The target was a response regulator transcription factor from Alphaproteobacteria.

Target sequence: MASLSAREREVLEGLLAGGSNKTIARDLDISPRTVEAHRARIMERLGTHSLPELVQIAVAAGLQIKQQSG

Starting antibody Fv, numbered sequentially along each chain: VH: QVQLVQSGAEVKKPGSSVKVSCKASGGSISNYGISWVRQAPGQGLEWMGGILLILDATNYAQKFQGRVTITADESTSTAYMELSSLRSEDTAVYYCARGIGPANLSFWGYWGRGTLVTVSS VL: DIQMTQSPSTLSASVGDRVTITCRASEGIGDYLAWYQQKPGKAPKLLIYKATTLQSGVPSRFSGSRSGTEFTLTISSLQPDDFATYYCQQGLGSSITFGGGTKVEIK

The two are predicted to dock like this:
């Protein structure tokens, strides 16, 4: 199982956009506990423990980081 | 111990394409990035691009955008690099490399032995 | 793209010499810098990553340092096995670039 599931990808994109567990949970209509479980699994698979490293991994892979309107 | 086994040397005519394979033995490519680097005879190292399967993502050096396609097959633990519209200046040794850790596309601890591609008329 | 200016391009040295090779990045790259060793007909071998971290199995005579955008590879006492070409490589962001290489030859 190489790629992230569709749900895991949605959680990843929320994290890269700067979302909290609560805001991601609301946007995806799932519990914050479920978001935390996905977040932990994503971090483990990518071998990172920090959001800055997660962002660097995504950028190095060629993903565009969405800029949130402020 | 991970080994990256590359396909054999190729001789190509200008205008054709080449597809080089890179099989990981003794390990998986699922969580690891595979990068491609070439070296023309007597020249330095030049990054071409990379793939990270877990993010379903590829990234290409601007110089090669439009001519290079990098893919991977998880079931065979094999990455591929295809370079089209070959020119004589594409004559080089083509290396695949894997990151030192999961999702690491920045530093490469494991390298294939290289595949010589010769483009001549 | 971030340019990596590596110097010298060629260096003549004797066994036992202290050897220093320098790379300068055209802009800030933090510690996203690696050093590779390459011998003729062989793939590059990672020596140092994150500017200063020695890869497992690499002899302790190799060391890396950083001052701002200037990075240095030092071989404290050159051995016969160290005659090779060395490359620096930056890995920050979405593009990767290498220095031009430094060939270390027998004096």
């Amino acid at each position: 199982m190489a790629s992230l599931s569709a749900r895991e990808r949605e959680v990843l994109e929320g994290l890269l956009a700067g979302g909290s567990n609560k805001t991601i949970a609301r946007d995806l209509d799932i519990s914050p506990r479920t978001v935390e479980a996905h977040r932990a699994r994503i971090m483990e698979r990518l071998g990172t423990h920090s959001l800055p490293e997660l962002v660097q991994i995504a950028v190095a892979a060629g993903l565009q980081i969405k800029q949130q309107s402020g | 111990q991970v080994q990256l086994v590359q396909s054999g040397a190729e001789v190509k005519k200008p205008g054709s394409s080449v597809k080089v394979s890179c099989k990981a033995s003794g390990g998986s490519i699922s969580n690891y990035g595979i990068s491609w680097v070439r070296q023309a005879p007597g020249q330095g190292l030049e990054w071409m691009g990379g793939i990270l399967l877990i993010l379903d993502a590829t990234n290409y050096a601007q110089k090669f955008q439009g001519r290079v396609t990098i893919t991977a097959d998880e079931s065979t633990s094999t990455a591929y690099m295809e370079l089209s519209s070959l020119r004589s200046e594409d004559t080089a040794v083509y290396y695949c490399a894997r990151g030192i850790g999961p999702a690491n596309l920045s530093f490469w601890g494991y390298w294939g032995r290289g595949t010589l591609v010769t483009v001549s008329s | 793209d971030i340019q990596m200016t590596q110097s010298p391009s060629t260096l003549s040295a004797s066994v036992g010499d202290r050897v220093t090779i320098t790379c300068r990045a055209s802009e800030g790259i933090g510690d996203y810098l690696a050093w590779y060793q390459q011998k003729p007909g062989k793939a590059p071998k990672l020596l140092i990553y994150k500017a200063t971290t020695l890869q497992s199995g690499v002899p302790s005579r190799f060391s890396g340092s950083r001052s701002g955008t200037e990075f240095t590879l030092t071989i404290s006492s050159l051995q016969p096995d160290d005659f090779a070409t060395y490359y620096c490589q930056q890995g920050l962001g979405s593009s990767i670039t290498f220095g031009g290489g430094t060939k270390v030859e027998i004096k």

All the complexes described here were modeled, and every binding outcome is a prediction drawn from them rather than a measurement.

The first mutant changed heavy-chain alanine 103 to asparagine and light-chain leucine 92 to arginine, and was computed to be neutral relative to the starting design, which remained the current lead. In CDR-H3, Ala103 had rested against target Leu46 and Ile57. Asparagine gave up Ile57 but added a hydrogen bond to the Leu46 backbone, perhaps an even trade. Light-chain position 92 only grazed target Gln56 with either side chain.

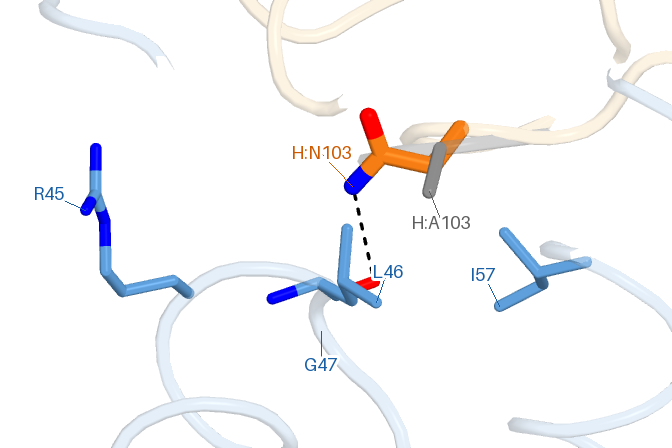
Heavy-chain alanine 103 to asparagine near target Leu46 and Ile57, with the old side chain in gray, the new one in orange and target residues in blue. Here and below, any dashes link polar atoms that lie close in one sampled model; some don't hold up in repeat predictions, and the text doesn't count them.

Changing heavy-chain leucine 53 to isoleucine and light-chain tyrosine 32 to phenylalanine was computed to be unfavorable. Position 53 stayed in marginal contact with the target's N-terminus. Phenylalanine lay against target Gln56 as tyrosine had, but the hydrogen bond from the light-chain Gly93 backbone to Gln56 disappeared. That indirect loss may account for the decline.

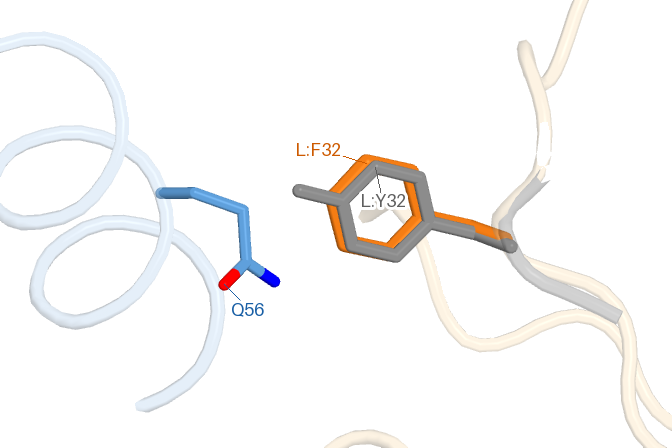
Light-chain tyrosine 32 to phenylalanine beside target Gln56.

Heavy-chain aspartate 56 to asparagine, paired with heavy-chain asparagine 59 to serine, was computed to be unfavorable. Asn59 had hydrogen-bonded to the backbone of target Ala60 and fitted against Ala61 and Gly62, and the shorter serine hardly reached them. Position 56 remained peripheral. The light chain also lost its Gly93 bond to target Gln56 and its Ser94 contact with Val59, suggesting a looser hold on the end of this helix.

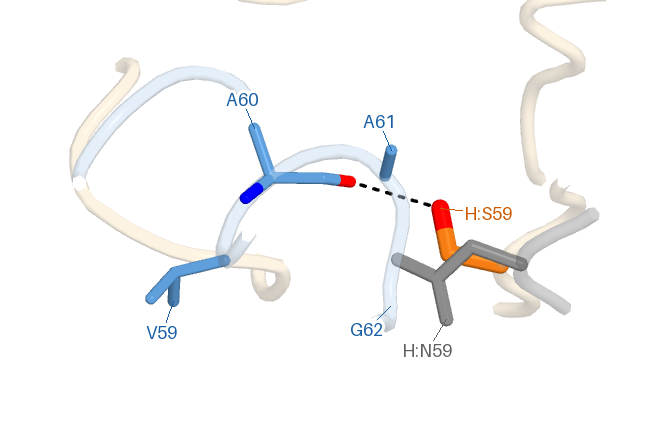
Heavy-chain asparagine 59 to serine with target Val59, Ala60, Ala61 and Gly62.

A mutant combining heavy-chain leucine 52 to isoleucine with light-chain glycine 91 to serine was computed to be strongly unfavorable. Leu52 had covered target Ala61, while Gly91 sat at the fringe of Gln56. The mutant could not be placed reliably on the target. Branching nearer the backbone at 52, or a new side chain at 91, might have disturbed the fit.

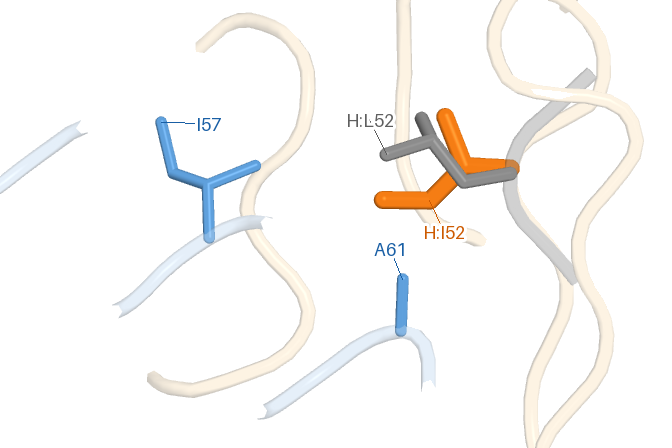
Heavy-chain leucine 52 to isoleucine near target Ile57 and Ala61.

Heavy-chain leucine 52 to isoleucine was then paired with heavy-chain proline 102 to leucine, and the result was computed to be strongly unfavorable. No dependable binding mode emerged. Pro102 had lain against target Gly47, and its ring may have helped shape CDR-H3. Ile52 was common to this mutant and the previous one, which casts suspicion on it, but it was never tested alone.

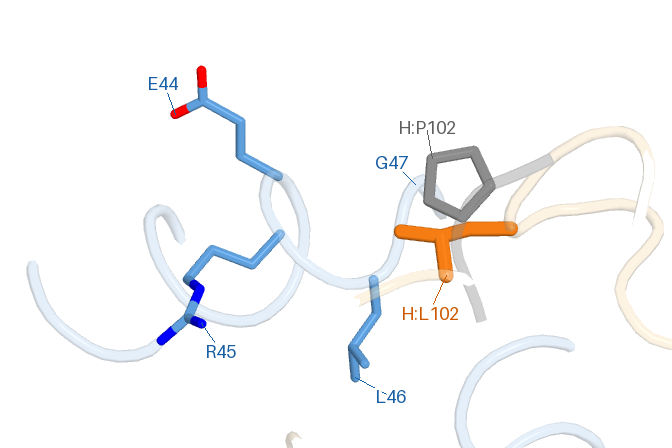
Heavy-chain proline 102 to leucine, overlaid on the earlier design's pose, near target Arg45, Leu46 and Gly47.

Mutating heavy-chain leucine 55 to tyrosine and heavy-chain alanine 57 to valine was computed to be strongly unfavorable. In CDR-H2, Leu55 had nestled against target Leu4 and Leu46, and Ala57 against Ala61. Both replacements were larger, so crowding of a close hydrophobic fit is plausible, although the model was too uncertain to show new contacts.

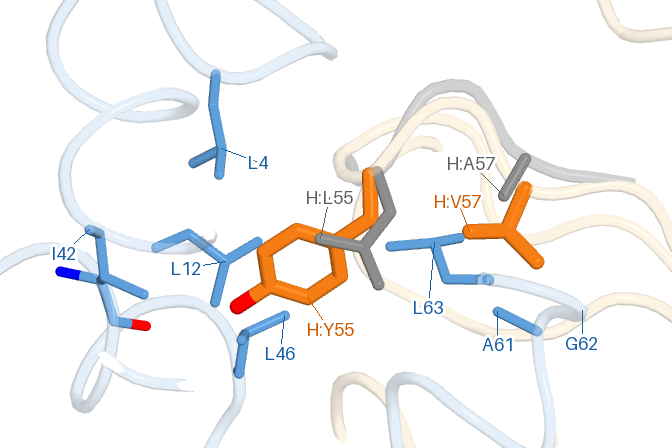
Heavy-chain leucine 55 to tyrosine and alanine 57 to valine, overlaid on the earlier design's pose, near target Leu4, Leu46 and Ala61.

Next came heavy-chain leucine 53 to glycine with light-chain glycine 91 to alanine, a pair computed to be strongly unfavorable. Neither original residue did more than brush the target, so direct contacts do not explain why the mutant lacked a credible pose. Adding glycine to one loop and removing it from another could have altered the conformations they preferred.

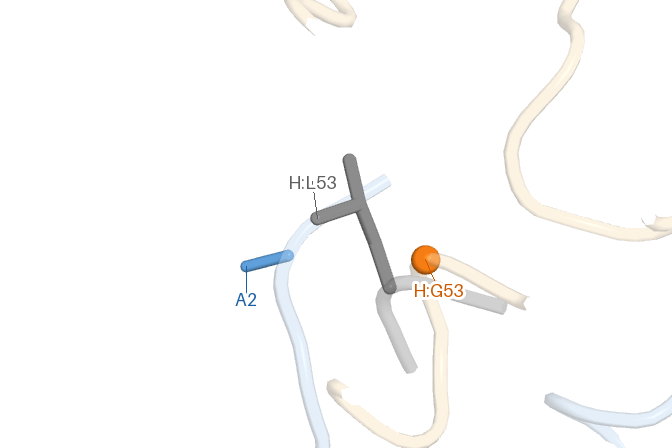
Heavy-chain leucine 53 to glycine beside target Ala2.

The combination of heavy-chain aspartate 56 to glycine and heavy-chain serine 106 to alanine was computed to be unfavorable. Asp56 had lightly touched target Ser3, and Ser106 target Gln56, and neither replacement kept a consistent contact. The light-chain Gly93 backbone also lost its bond to Gln56. These small polar residues may have supported the interface more than their slight contacts implied.

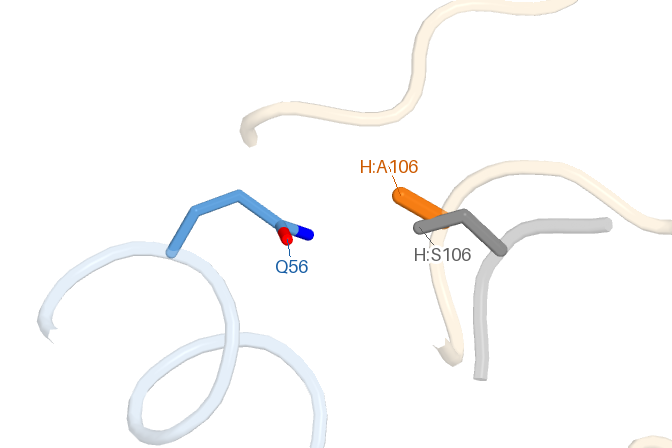
Heavy-chain serine 106 to alanine beside target Gln56.

Heavy-chain isoleucine 54 to aspartate, together with heavy-chain threonine 58 to serine, was computed to be strongly unfavorable. Ile54 had made a backbone-to-backbone hydrogen bond with target Leu4 while packing among Leu4, Arg45 and Leu46, whereas Thr58 only skimmed Ala61 and Gly62. The mutant had no reliable placement. Burying a carboxylate beside leucines is costly, even with an arginine nearby, so Asp54 was the likelier cause, though it was not isolated.

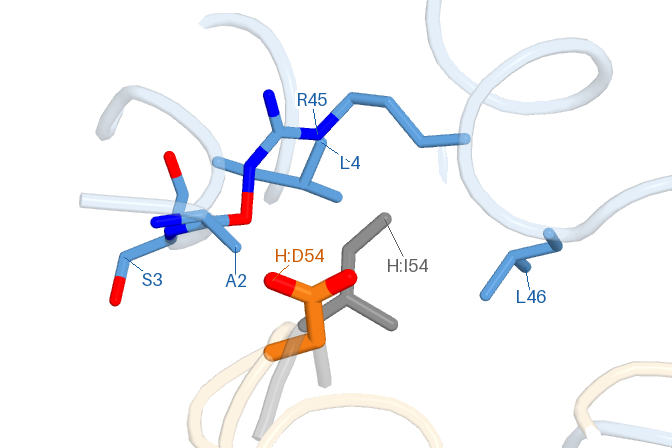
Heavy-chain isoleucine 54 to aspartate among target Leu4, Arg45 and Leu46.

With heavy-chain asparagine 31 to aspartate and light-chain tyrosine 32 to serine, the net effect was computed to be neutral. The Asn31 hydrogen bond to target Arg45 became a salt bridge, while serine lost the ring's contact with target Gln56. Heavy-chain Leu52 also slipped off target Ala61, and the light-chain Gly93 bond to Gln56 vanished. The charge pair may have offset these losses, and the starting design stayed the current lead.

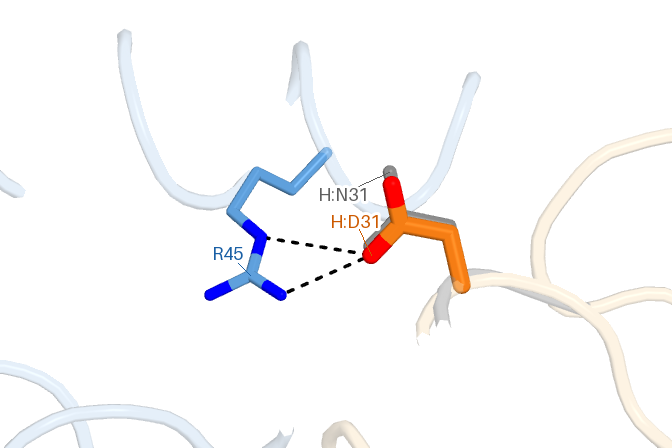
Heavy-chain asparagine 31 to aspartate beside target Arg45.

Changing light-chain glycine 30 to asparagine and light-chain glycine 93 to arginine was computed to be favorable. Asn30 made no persistent contact, and Arg93 only grazed target Val59 and Ala60. The backbone hydrogen bond to target Gln56 passed from position 93 to light-chain Leu92. Heavy-chain Asn59 moved its bond from the target Ala60 backbone to that of Ala61, and both it and heavy-chain Leu52 stopped packing against Ala61. These exchanges do not clearly explain the gain, though replacing glycines may have steadied the loops. Both mutations were carried forward in the current lead.

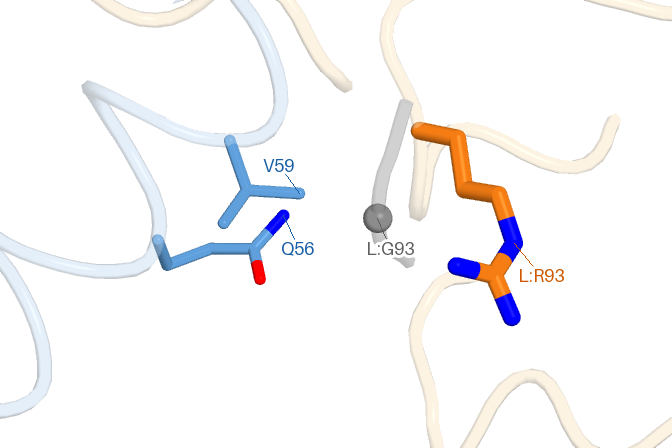
Light-chain glycine 93 to arginine near target Gln56 and Val59.

On that background, heavy-chain leucine 53 to valine with heavy-chain serine 106 to arginine was computed to be strongly unfavorable. In the current lead, Leu53 rested on target Ala2, and Ser106 lay at the edge of Gln56 and Ala60. No trustworthy complex was obtained for the mutant. Valine may have distorted CDR-H2, or arginine may have been too bulky beside the target helix.

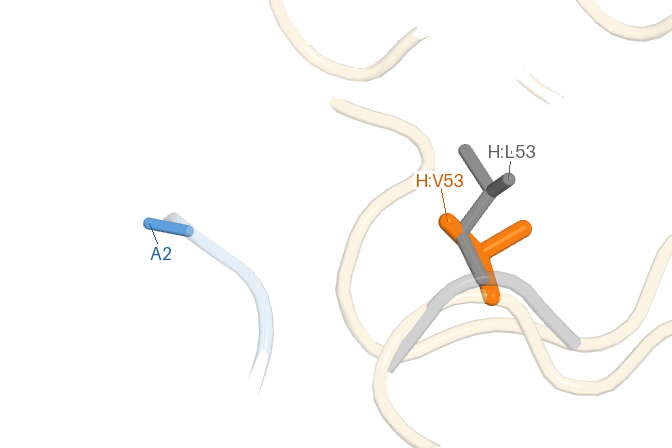
Heavy-chain leucine 53 to valine beside target Ala2.

A mutant carrying heavy-chain leucine 55 to threonine and light-chain arginine 93 to phenylalanine was computed to be strongly unfavorable. Leu55 had packed against target Leu46 and hydrogen-bonded through its backbone to Arg9, while Arg93 had little direct contact. The mutant's position was unresolved. A short, polar threonine would probably cover the hydrophobic patch poorly, but the phenylalanine could also have contributed.

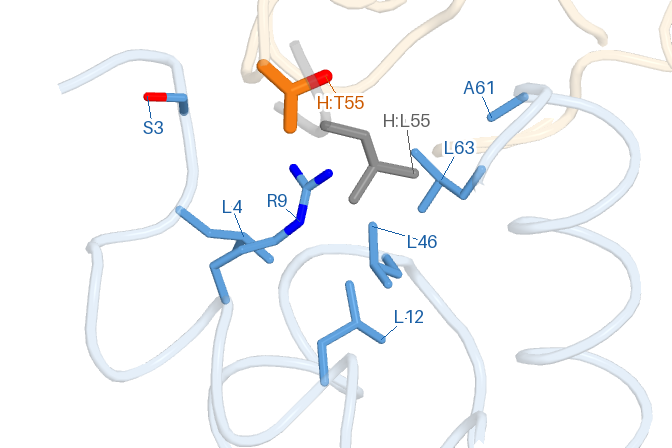
Heavy-chain leucine 55 to threonine, overlaid on the earlier design's pose, near target Leu4, Arg9 and Leu46.

Heavy-chain serine 106 to lysine plus light-chain tyrosine 32 to leucine was computed to be unfavorable. Lys106 still brushed target Ala60 but no longer Gln56, and Leu32 failed to reproduce the aromatic ring's packing against Gln56. The light-chain Leu92 backbone lost its bond to that glutamine too. With the losses converging on one residue, poorer engagement of Gln56 was a reasonable explanation.

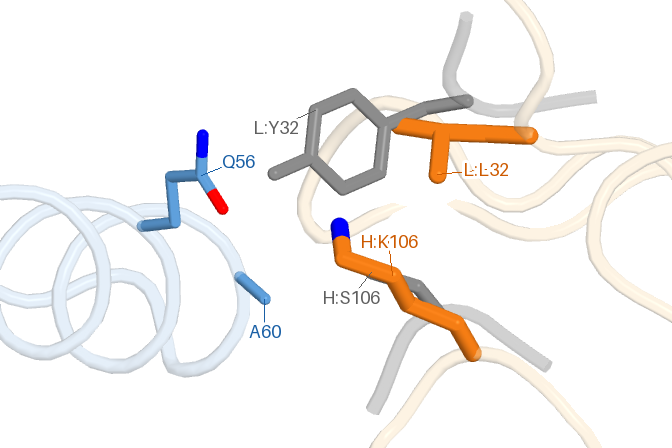
Heavy-chain serine 106 to lysine and light-chain tyrosine 32 to leucine with target Gln56 and Ala60.

Within CDR-H3, heavy-chain proline 102 to phenylalanine and leucine 105 to tyrosine were together computed to be strongly unfavorable. Pro102 had met target Gly47, and Leu105 had covered Ala60 and Ala61. Such small target residues let a loop approach closely and may have left little room for aromatic rings, although there was no reliable pose to confirm this.

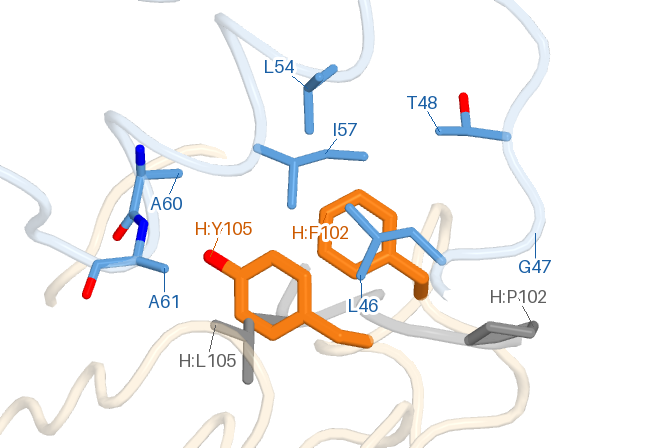
Heavy-chain proline 102 to phenylalanine and leucine 105 to tyrosine near target Gly47, Ala60 and Ala61.

Within CDR-L3, light-chain leucine 92 to tryptophan and isoleucine 96 to methionine were together computed to be favorable. Position 92 exchanged its backbone hydrogen bond to target Gln56 for packing against that residue. Met96 reached target Ala60, where isoleucine had made no lasting contact. A broad ring and a flexible, unbranched chain plausibly covered the helix better, though their contributions were not separated. In the heavy chain, Leu52 regained target Ala61, Leu55 regained Leu4 and the Asn59 bond returned to the Ala60 backbone, while Pro102 left Gly47. This mutant became the current lead.

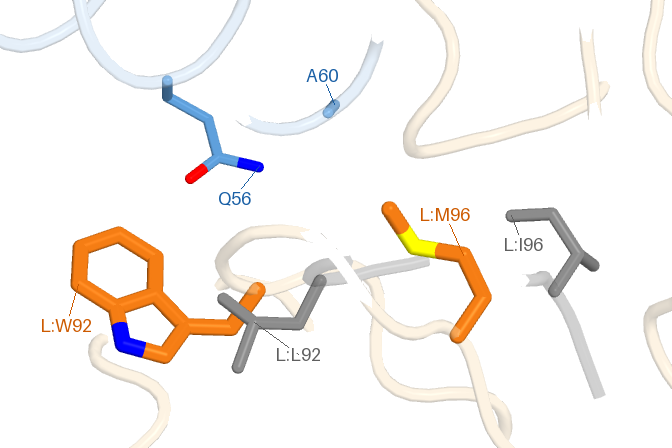
Light-chain leucine 92 to tryptophan and isoleucine 96 to methionine with target Gln56 and Ala60.

Mutating heavy-chain leucine 55 to glutamine and light-chain serine 94 to leucine was computed to be strongly unfavorable. Leu55 had been surrounded by target Leu4, Leu46 and Leu63, and Ser94 had sat against Val59. The mutant yielded no convincing complex. A polar amide would suit that leucine cluster poorly, and extra bulk at 94 may have compounded the problem.

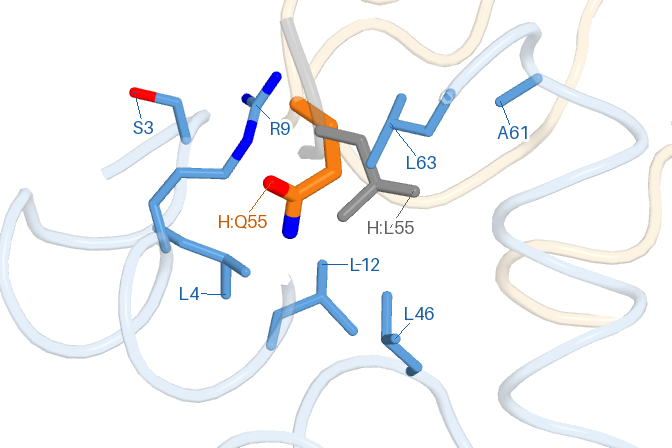
Heavy-chain leucine 55 to glutamine, overlaid on the earlier design's pose, among target Leu4, Leu46 and Leu63.

The best design overall kept the starting heavy chain and carried four light-chain mutations: glycine 30 to asparagine, leucine 92 to tryptophan, glycine 93 to arginine and isoleucine 96 to methionine. It was computed to be strongly favorable relative to the start, and its interface was predicted with moderate confidence.

Its sequence: VH: QVQLVQSGAEVKKPGSSVKVSCKASGGSISNYGISWVRQAPGQGLEWMGGILLILDATNYAQKFQGRVTITADESTSTAYMELSSLRSEDTAVYYCARGIGPANLSFWGYWGRGTLVTVSS VL: DIQMTQSPSTLSASVGDRVTITCRASEGINDYLAWYQQKPGKAPKLLIYKATTLQSGVPSRFSGSRSGTEFTLTISSLQPDDFATYYCQQGWRSSMTFGGGTKVEIK

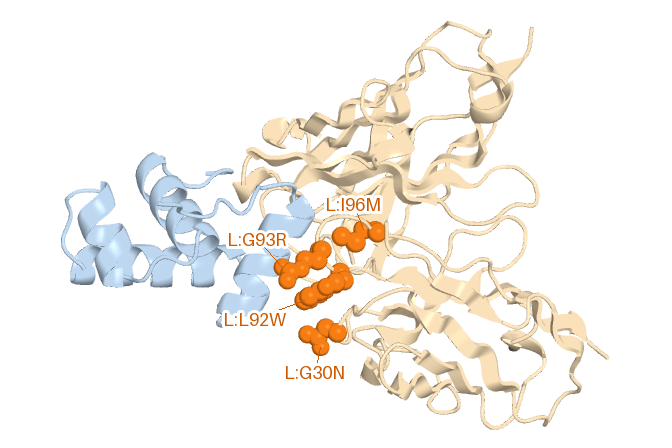
The whole final complex, with the target in pale blue, the binder in pale orange and side chains that differ from the start as orange spheres.

On this target, the predictions favored aliphatic side chains against the patch formed by Leu4, Leu46 and Leu63. Heavy-chain Ile54 and Leu55 supplied them while making backbone hydrogen bonds to target Leu4 and Arg9, respectively. Along target Ile57, Ala60 and Ala61, the preference was for small or medium nonpolar residues, namely heavy-chain Leu52, Ala57, Ala103 and Leu105. Heavy-chain Asn59 added an amide long enough to reach the backbone at the end of that helix.

The predicted gains came from the light chain, which faced target Gln56, Val59 and Ala60. In the best design, Gln56 lay against the aromatic rings of light-chain Tyr32 and Trp92, and hydrogen-bonded with heavy-chain Ser106 and the backbones of light-chain Gly91 and Arg93. Light-chain Arg93 and Ser94 covered target Val59, and the flexible light-chain Met96 reached Ala60.

Because every mutant carried paired mutations, rules for single positions remain inferences. Within that limit, the predictions argued against polar or charged residues at heavy-chain 54 and 55, aromatic bulk at heavy-chain 55, 102 and 105, beta-branching at heavy-chain 52 and 53, long basic side chains at heavy-chain 106, and replacing light-chain Gly91. They favored preserving the heavy chain's close hydrophobic fit and extending CDR-L3 packing while keeping target Gln56 hydrogen-bonded.